Client: My target is a DUF2383 domain-containing protein from Puia: MKSKLYASGKKTLHVLNDLIHINIDRVAGYEKAAHEEKTPESDLREVFYRMAIESRSYINDLHAQVIRLGGVPVTQATITGKLYLYWLEGKNRFDGPDAASCLAACLASQEATEIAYRQALEESLPQDLHFLIESQLWSLERARQRLRDMQSRLNKTT

The starting design is a 66-residue minibinder: SDDDEERKRRKREIERLKHFLKQFWVEYMQVLASPGRNSKKGKAKLAFLAKAIKKAKKEIKELKAQ

A model of the two together, with the target as the first chain:
Amino acid sequence: MKSKLYASGKKTLHVLNDLIHINIDRVAGYEKAAHEEKTPESDLREVFYRMAIESRSYINDLHAQVIRLGGVPVTQATITGKLYLYWLEGKNRFDGPDAASCLAACLASQEATEIAYRQALEESLPQDLHFLIESQLWSLERARQRLRDMQSRLNKTT
Amino acid sequence: SDDDEERKRRKREIERLKHFLKQFWVEYMQVLASPGRNSKKGKAKLAFLAKAIKKAKKEIKELKAQ
């Protein structure tokens, strides 16, 4: 019987929309970081754009599930995301383009996104949505490892 | 209920804000420990991080009050 799952559908929609919010933040943050990365021969600009593209894919998948469940997908960034953009803008103003500093900020933002995903997985969710969210978290964890590898390479050349 | 789900959402956002607050604080302390802390650039960075910390604390307080 699906009625119990659909009776809890408001919780499921809240969880999905929270993750959509967070991925909107992630798109904005990585696009800003990519746009402001000025090192001509650096891989960082392309990696940041790819992270934004990945988050757009996550939004699309979550968006489809919200619509399938009869909800309305959110379109706005979070307060946390706006604070992060404030921080990035200030770093560029006071520090100038600094690949190591920018990458550290992106790693902090990545960790915050993963925390949100782990908290979402603590909720009782339908199995298919649990698997979707787990899959996105696994991809996010690999993205974090890529950023750490780049951080390590950057430290070796400086 | 919707009230319960909104409370959970606020809790999750508070945890994310605390994560950034911790990062801002770590960076603040790193600048304080650096030889450049009293330079024009060091002072500007400390002031910026102090403002970011204050903003994060304000948002956490506001979310807890809802």

How does it sit?

Consultant: All structures and outcomes here are computed predictions, not measurements. Binder helix 1 pairs D2, K8 and R12 with target K10, E123 and D18, respectively. Its E13 hydrogen-bonds to the backbone of target I79 and T80, while F20 and F24 cover a largely nonpolar patch including target L83, Y84 and W87. On helix 2, F48 lies against target Y86, G90 and F94, and K45 pairs with target D95.

Client: Is F24Y/K41R likely to reinforce the interaction?

Consultant: No, it is predicted to undermine it severely. F24 originally rests on target L83 and W87, where an added hydroxyl may be hard to bury; K41 only grazes target F94 and D95. The variant has no reliable pose to confirm this.

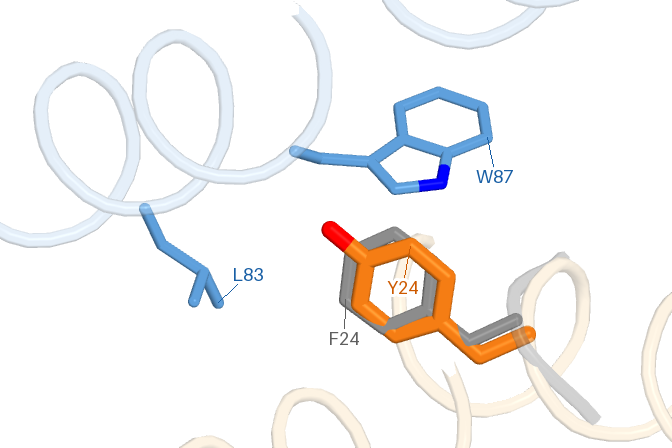
F24Y beside target L83 and W87, with the old side chain gray, the new one orange and target residues blue. Here and below, any dashes link polar atoms that lie close in one sampled model; the text follows the consensus of the predictions, so the two can differ.

Client: How would you characterise R16D/A44M?

Consultant: Very unfavourable: predicted binding suffers, with no dependable placement. R16 lies against target I22 and T80, and A44 against target F94. Aspartate may be repelled by nearby target D18, or methionine may be too bulky.

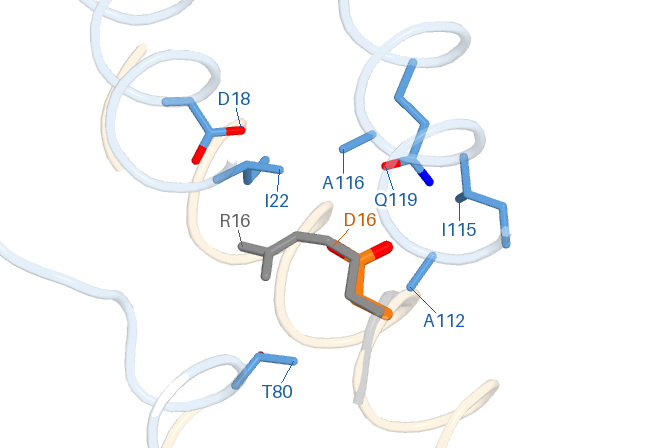
R16D near target D18, I22 and T80.

Client: Is R12Q/K55I a weaker or stronger partner?

Consultant: Weaker, the predictions suggest. Neutral Q12 loses the salt bridge to target D18, and I55 keeps target L83 but loses Y86. The pose shifts and binder R9 picks up target D18, apparently without compensating.

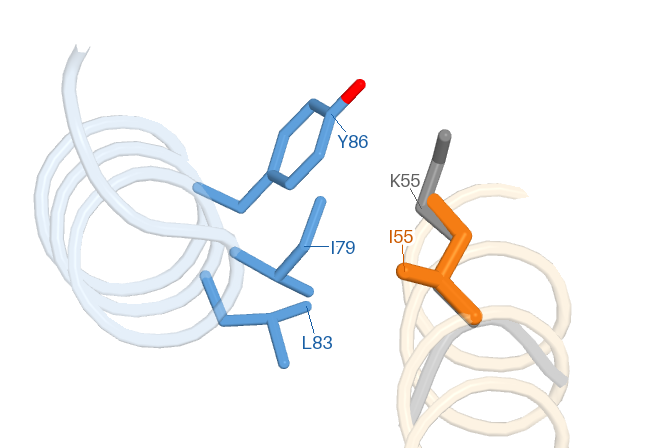
K55I near target I79, L83 and Y86.

Client: Does K45Q/A56I make it stick better?

Consultant: No, modelled binding is far worse, and the pose is uncertain. Glutamine cannot keep K45's salt bridge to target D95, while branched isoleucine may fit poorly where A56 skims target L83. Either could be responsible.

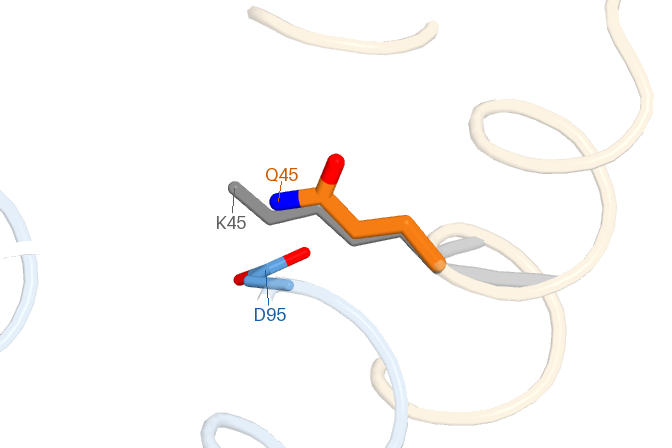
K45Q beside target D95.

Client: Should R16Q/E59D reinforce the interaction?

Consultant: No, it is expected to undermine it. Q16 keeps target T80 but loses I22, while the shorter D59 still reaches target I79. Arginine's reach may matter, though binder D2 also loses its salt bridge to target K10.

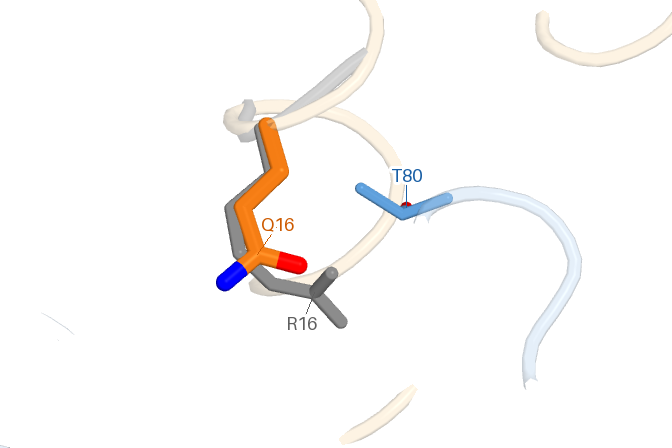
R16Q beside target T80.

Client: What is the effect of D2L/E13Y?

Consultant: Predicted binding suffers badly, leaving no trustworthy pose. Both substitutions remove a carboxylate: D2's pairs with target K10, and E13's hydrogen-bonds to target I79 and T80. Tyrosine probably cannot reproduce that grip on the backbone.

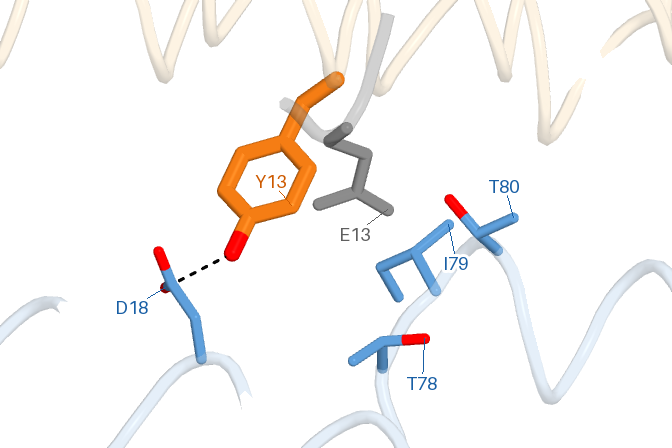
E13Y near target T78, I79 and T80.

Client: Is L17M/F48W weaker or stronger?

Consultant: Apparently neither, as modelled. M17 extends from target T80 to I79 and L83, and W48 keeps F48's partners while adding target E89. Losses elsewhere, including binder F24's contact with target L83, may offset the extra packing. The starting design remains the current lead.

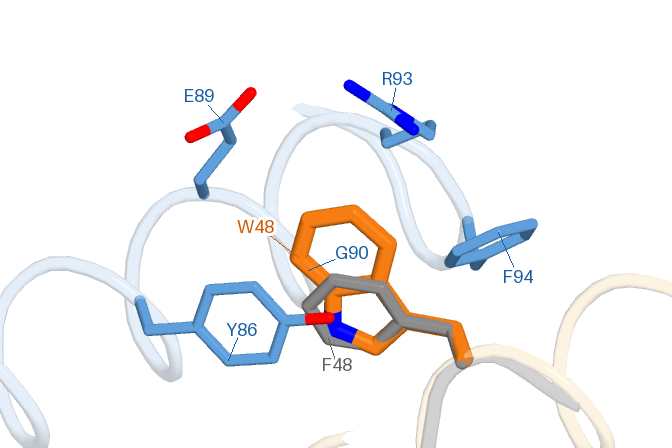
F48W among target Y86, E89, G90 and F94.

Client: Does F20Y/F48I improve binding?

Consultant: No, predicted binding is much worse, with no settled pose. F20 nestles among target T80, Y84, S109 and A112, perhaps leaving no room for a hydroxyl. Isoleucine at 48 removes a flat ring that seems suited to lying over target G90.

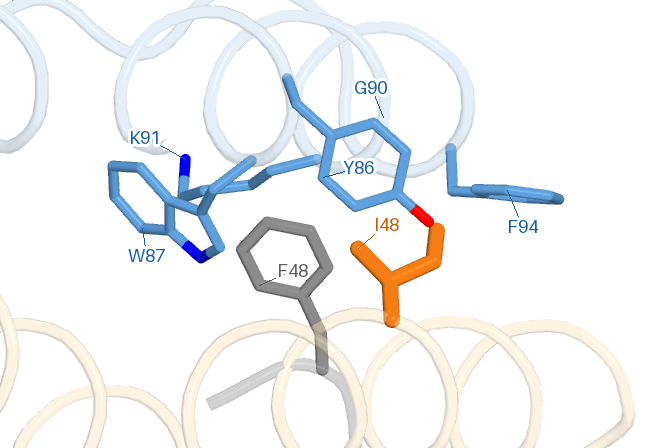
F48I near target Y86, G90 and F94.

Client: Is K8E/H19E likely to reinforce the interaction?

Consultant: No, it greatly undermines the computed interaction, and the new contacts are uncertain. K8 pairs with target E123 and H19 lies against target E111, so both substitutions plausibly put acid against acid.

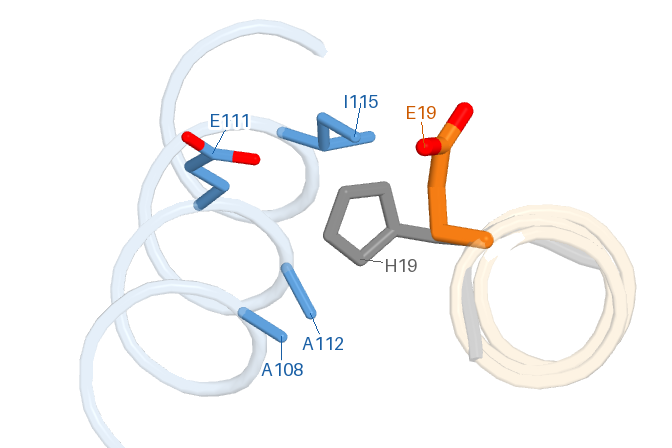
H19E near target A108, E111 and A112.

Client: How would you characterise D3E/F24P?

Consultant: Very favourable: predicted binding improves greatly, making this the current lead. Position 3 has no lasting target contact before or after. P24 only brushes target W87, giving up F24's packing, while binder F20 gains target L83. Proline usually disrupts helices and might here adjust helix 1 helpfully, but the contacts do not explain so large a gain, and neither substitution is tested alone.

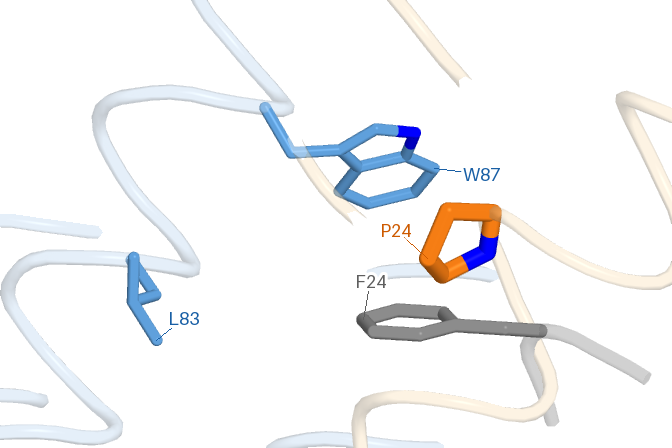
F24P beside target L83 and W87.

Client: On that background, is L17I/A56L a weaker or stronger partner?

Consultant: Far weaker, by prediction. I17 still meets target T80, and L56 presses on target L83, which A56 hardly reaches. Binder F20 loses that same residue, E13 loses a backbone bond to target T80, and R16 loses the current lead's salt bridge to target D18. The added bulk may displace better contacts.

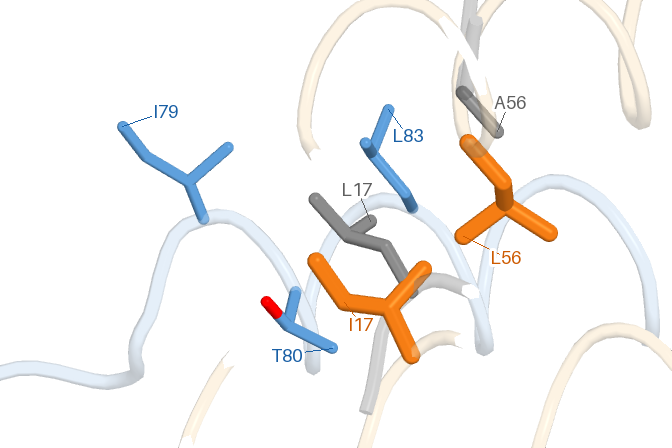
L17I/A56L near target I79, T80 and L83.

Client: Does P24A/E27D make it stick better?

Consultant: No, expected binding is far worse, without a credible pose. Alanine removes any backbone effect of proline, and aspartate may be too short to keep E27's hydrogen bond to target W87.

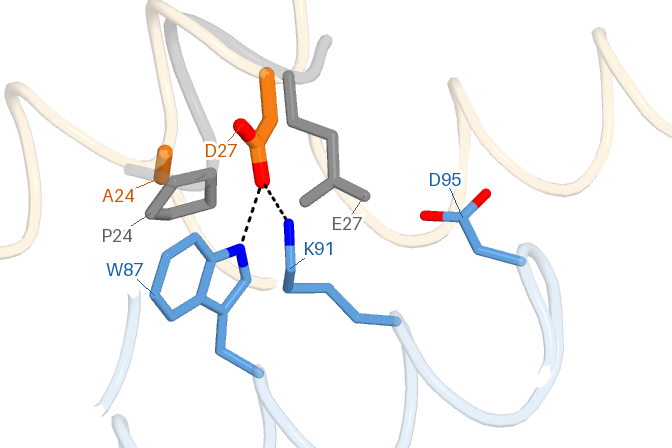
P24A/E27D near target W87, K91 and D95.

Client: Would E5D/R12L reinforce the interaction?

Consultant: No, it is predicted to undermine it sharply. D5 keeps target K11 but loses H14, and L12 scarcely reaches R12's partner, target Q119. Binder R16 and E27 also lose their bonds to target D18 and W87, suggesting that shortening these side chains disturbs the wider interface.

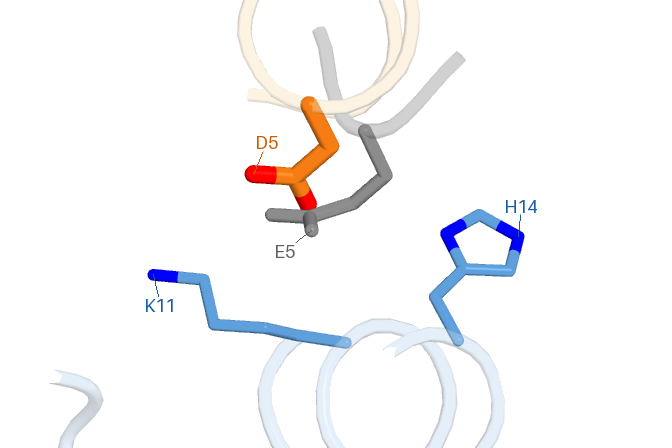
E5D beside target K11 and H14.

Client: What effect does D2E/E13Q have?

Consultant: A very unfavourable one on modelled binding. E2 retains the salt bridge to target K10 but loses a hydrogen bond to target H14. Q13 loses the hydrogen bonds to target I79 and T80, suggesting that this site wants a charged acceptor.

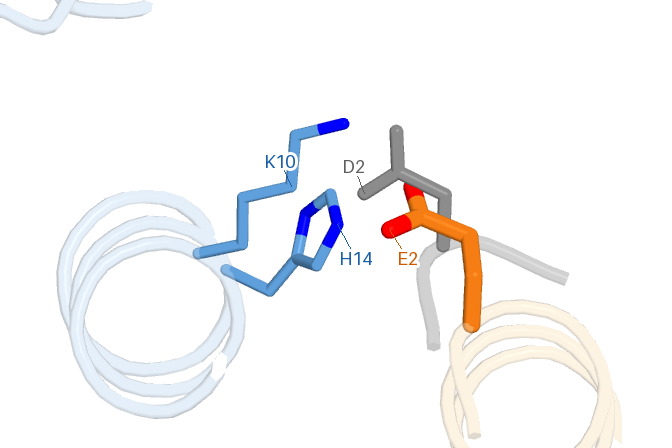
D2E beside target K10 and H14.

Client: Is Q23I/F48H weaker or stronger?

Consultant: Much weaker in the predictions, with no clear placement. Q23 lies against target W87 and A108, and F48 against target Y86, W87, G90 and F94. Branching at 23 may fit badly, or the smaller, more polar histidine may cover the aromatic patch poorly.

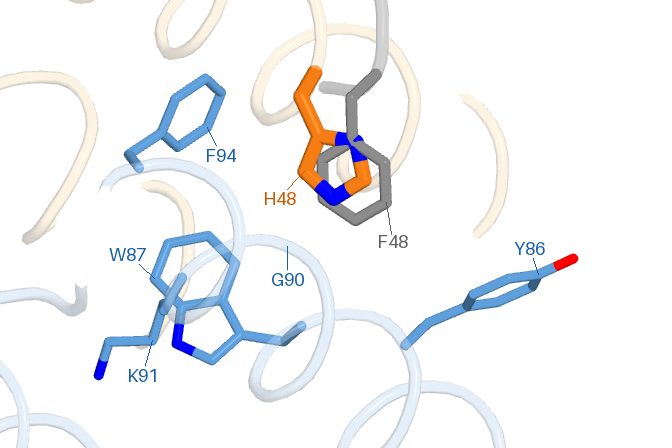
F48H among target Y86, W87, G90 and F94.

Client: Does H19Y/L49V improve binding?

Consultant: No, computed binding is worse. Y19 loosens H19's contact with target A108, although V49 sits closer to target W87. Binder R12, R16 and F20 each lose packing, which may outweigh that gain.

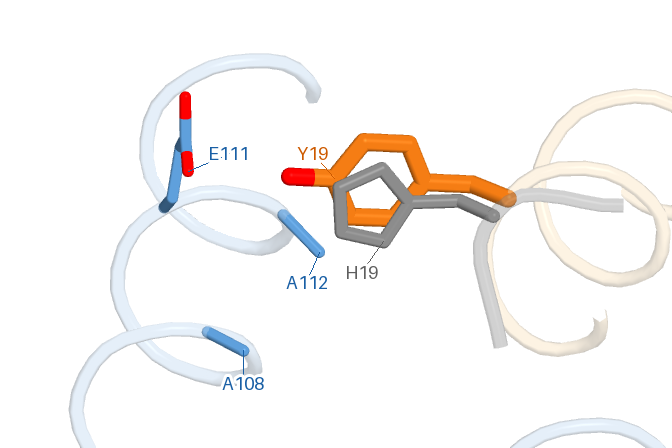
H19Y near target A108, E111 and A112.

Client: Is K8P/K45P likely to reinforce the interaction?

Consultant: No, it is expected to undermine it heavily, and no convincing pose emerges. The lysines' salt bridges to target E123 and D95 are forfeited, and proline may distort both helices.

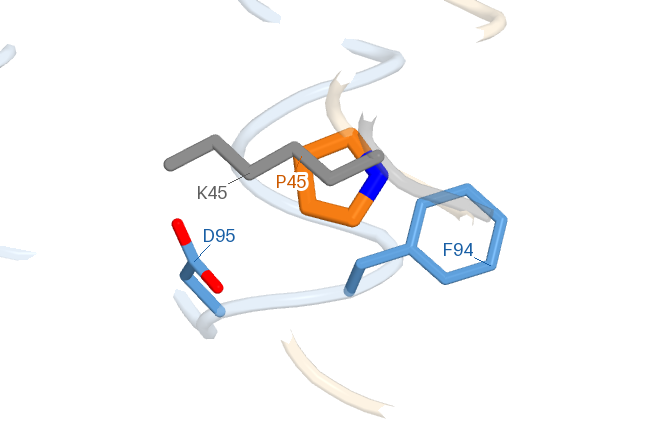
K45P beside target F94 and D95.

Client: How would you characterise H19F/A52L?

Consultant: Favourable: predicted binding improves, and this becomes the current lead. Position 19 moves from target A108 to E111 and A112. Where A52 meets only target Y86, L52 also reaches L83 and W87. Fuller hydrophobic coverage is a plausible reason, though the credit cannot be divided.

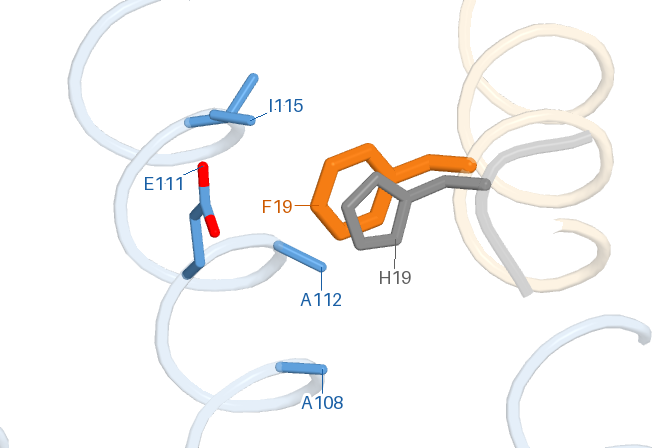
H19F near target A108, E111 and A112.

Client: Is E5L/E59A, added to that, weaker or stronger?

Consultant: Apparently neither; predicted binding is about level, so it is not kept. L5 retains target K11 and H14 and adds V15 and E123, while A59 nearly loses target I79. The gains and losses may cancel.

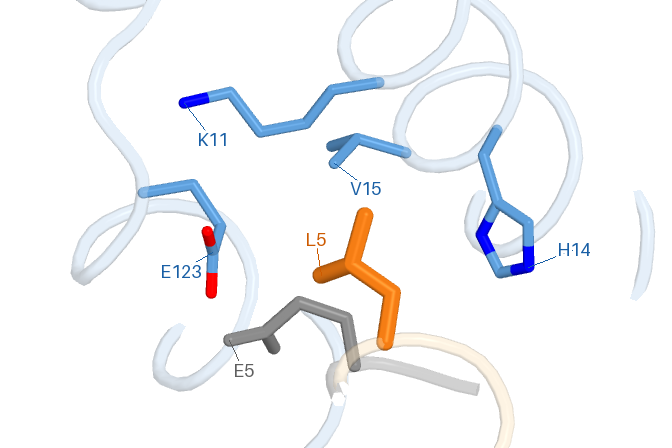
E5L among target K11, H14, V15 and E123.

Client: Which design is best overall?

Consultant: The one carrying D3E/H19F/F24P/A52L, predicted to bind far better than the start: SDEDEERKRRKREIERLKFFLKQPWVEYMQVLASPGRNSKKGKAKLAFLAKLIKKAKKEIKELKAQ

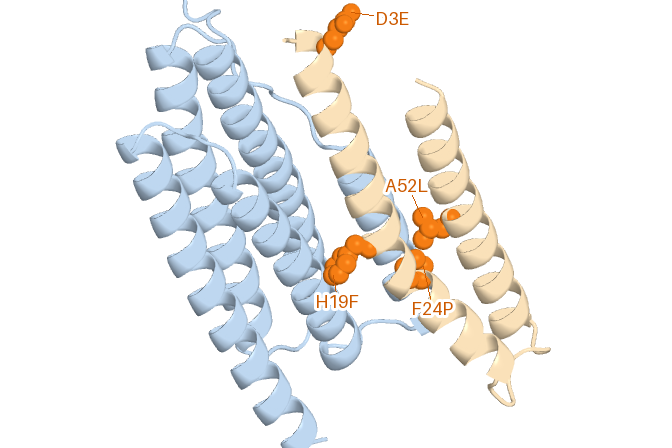
The final complex, with the target pale blue, the binder pale orange and substituted side chains as orange spheres.

Client: What does this target want from a binder?

Consultant: The predictions favour hydrophobic coverage of the target helix running through L83, Y86, W87 and F94, supplied by binder F20, L52 and a large aromatic at 48, where tryptophan seems tolerated. They also favour F19 and P24, though each arrives with a second substitution.

Around that core, they favour long polar side chains: E13 at the backbone of target I79 and T80, R16 at target D18, E27 at target W87 and K91, and K8 and K45 opposite target E123 and D95.

Variants fare poorly when they shorten, neutralise or reverse those charged residues, put tyrosine at 19, 20 or 24, or enlarge A44 or A56. Since the substitutions come in pairs, each preference remains an inference.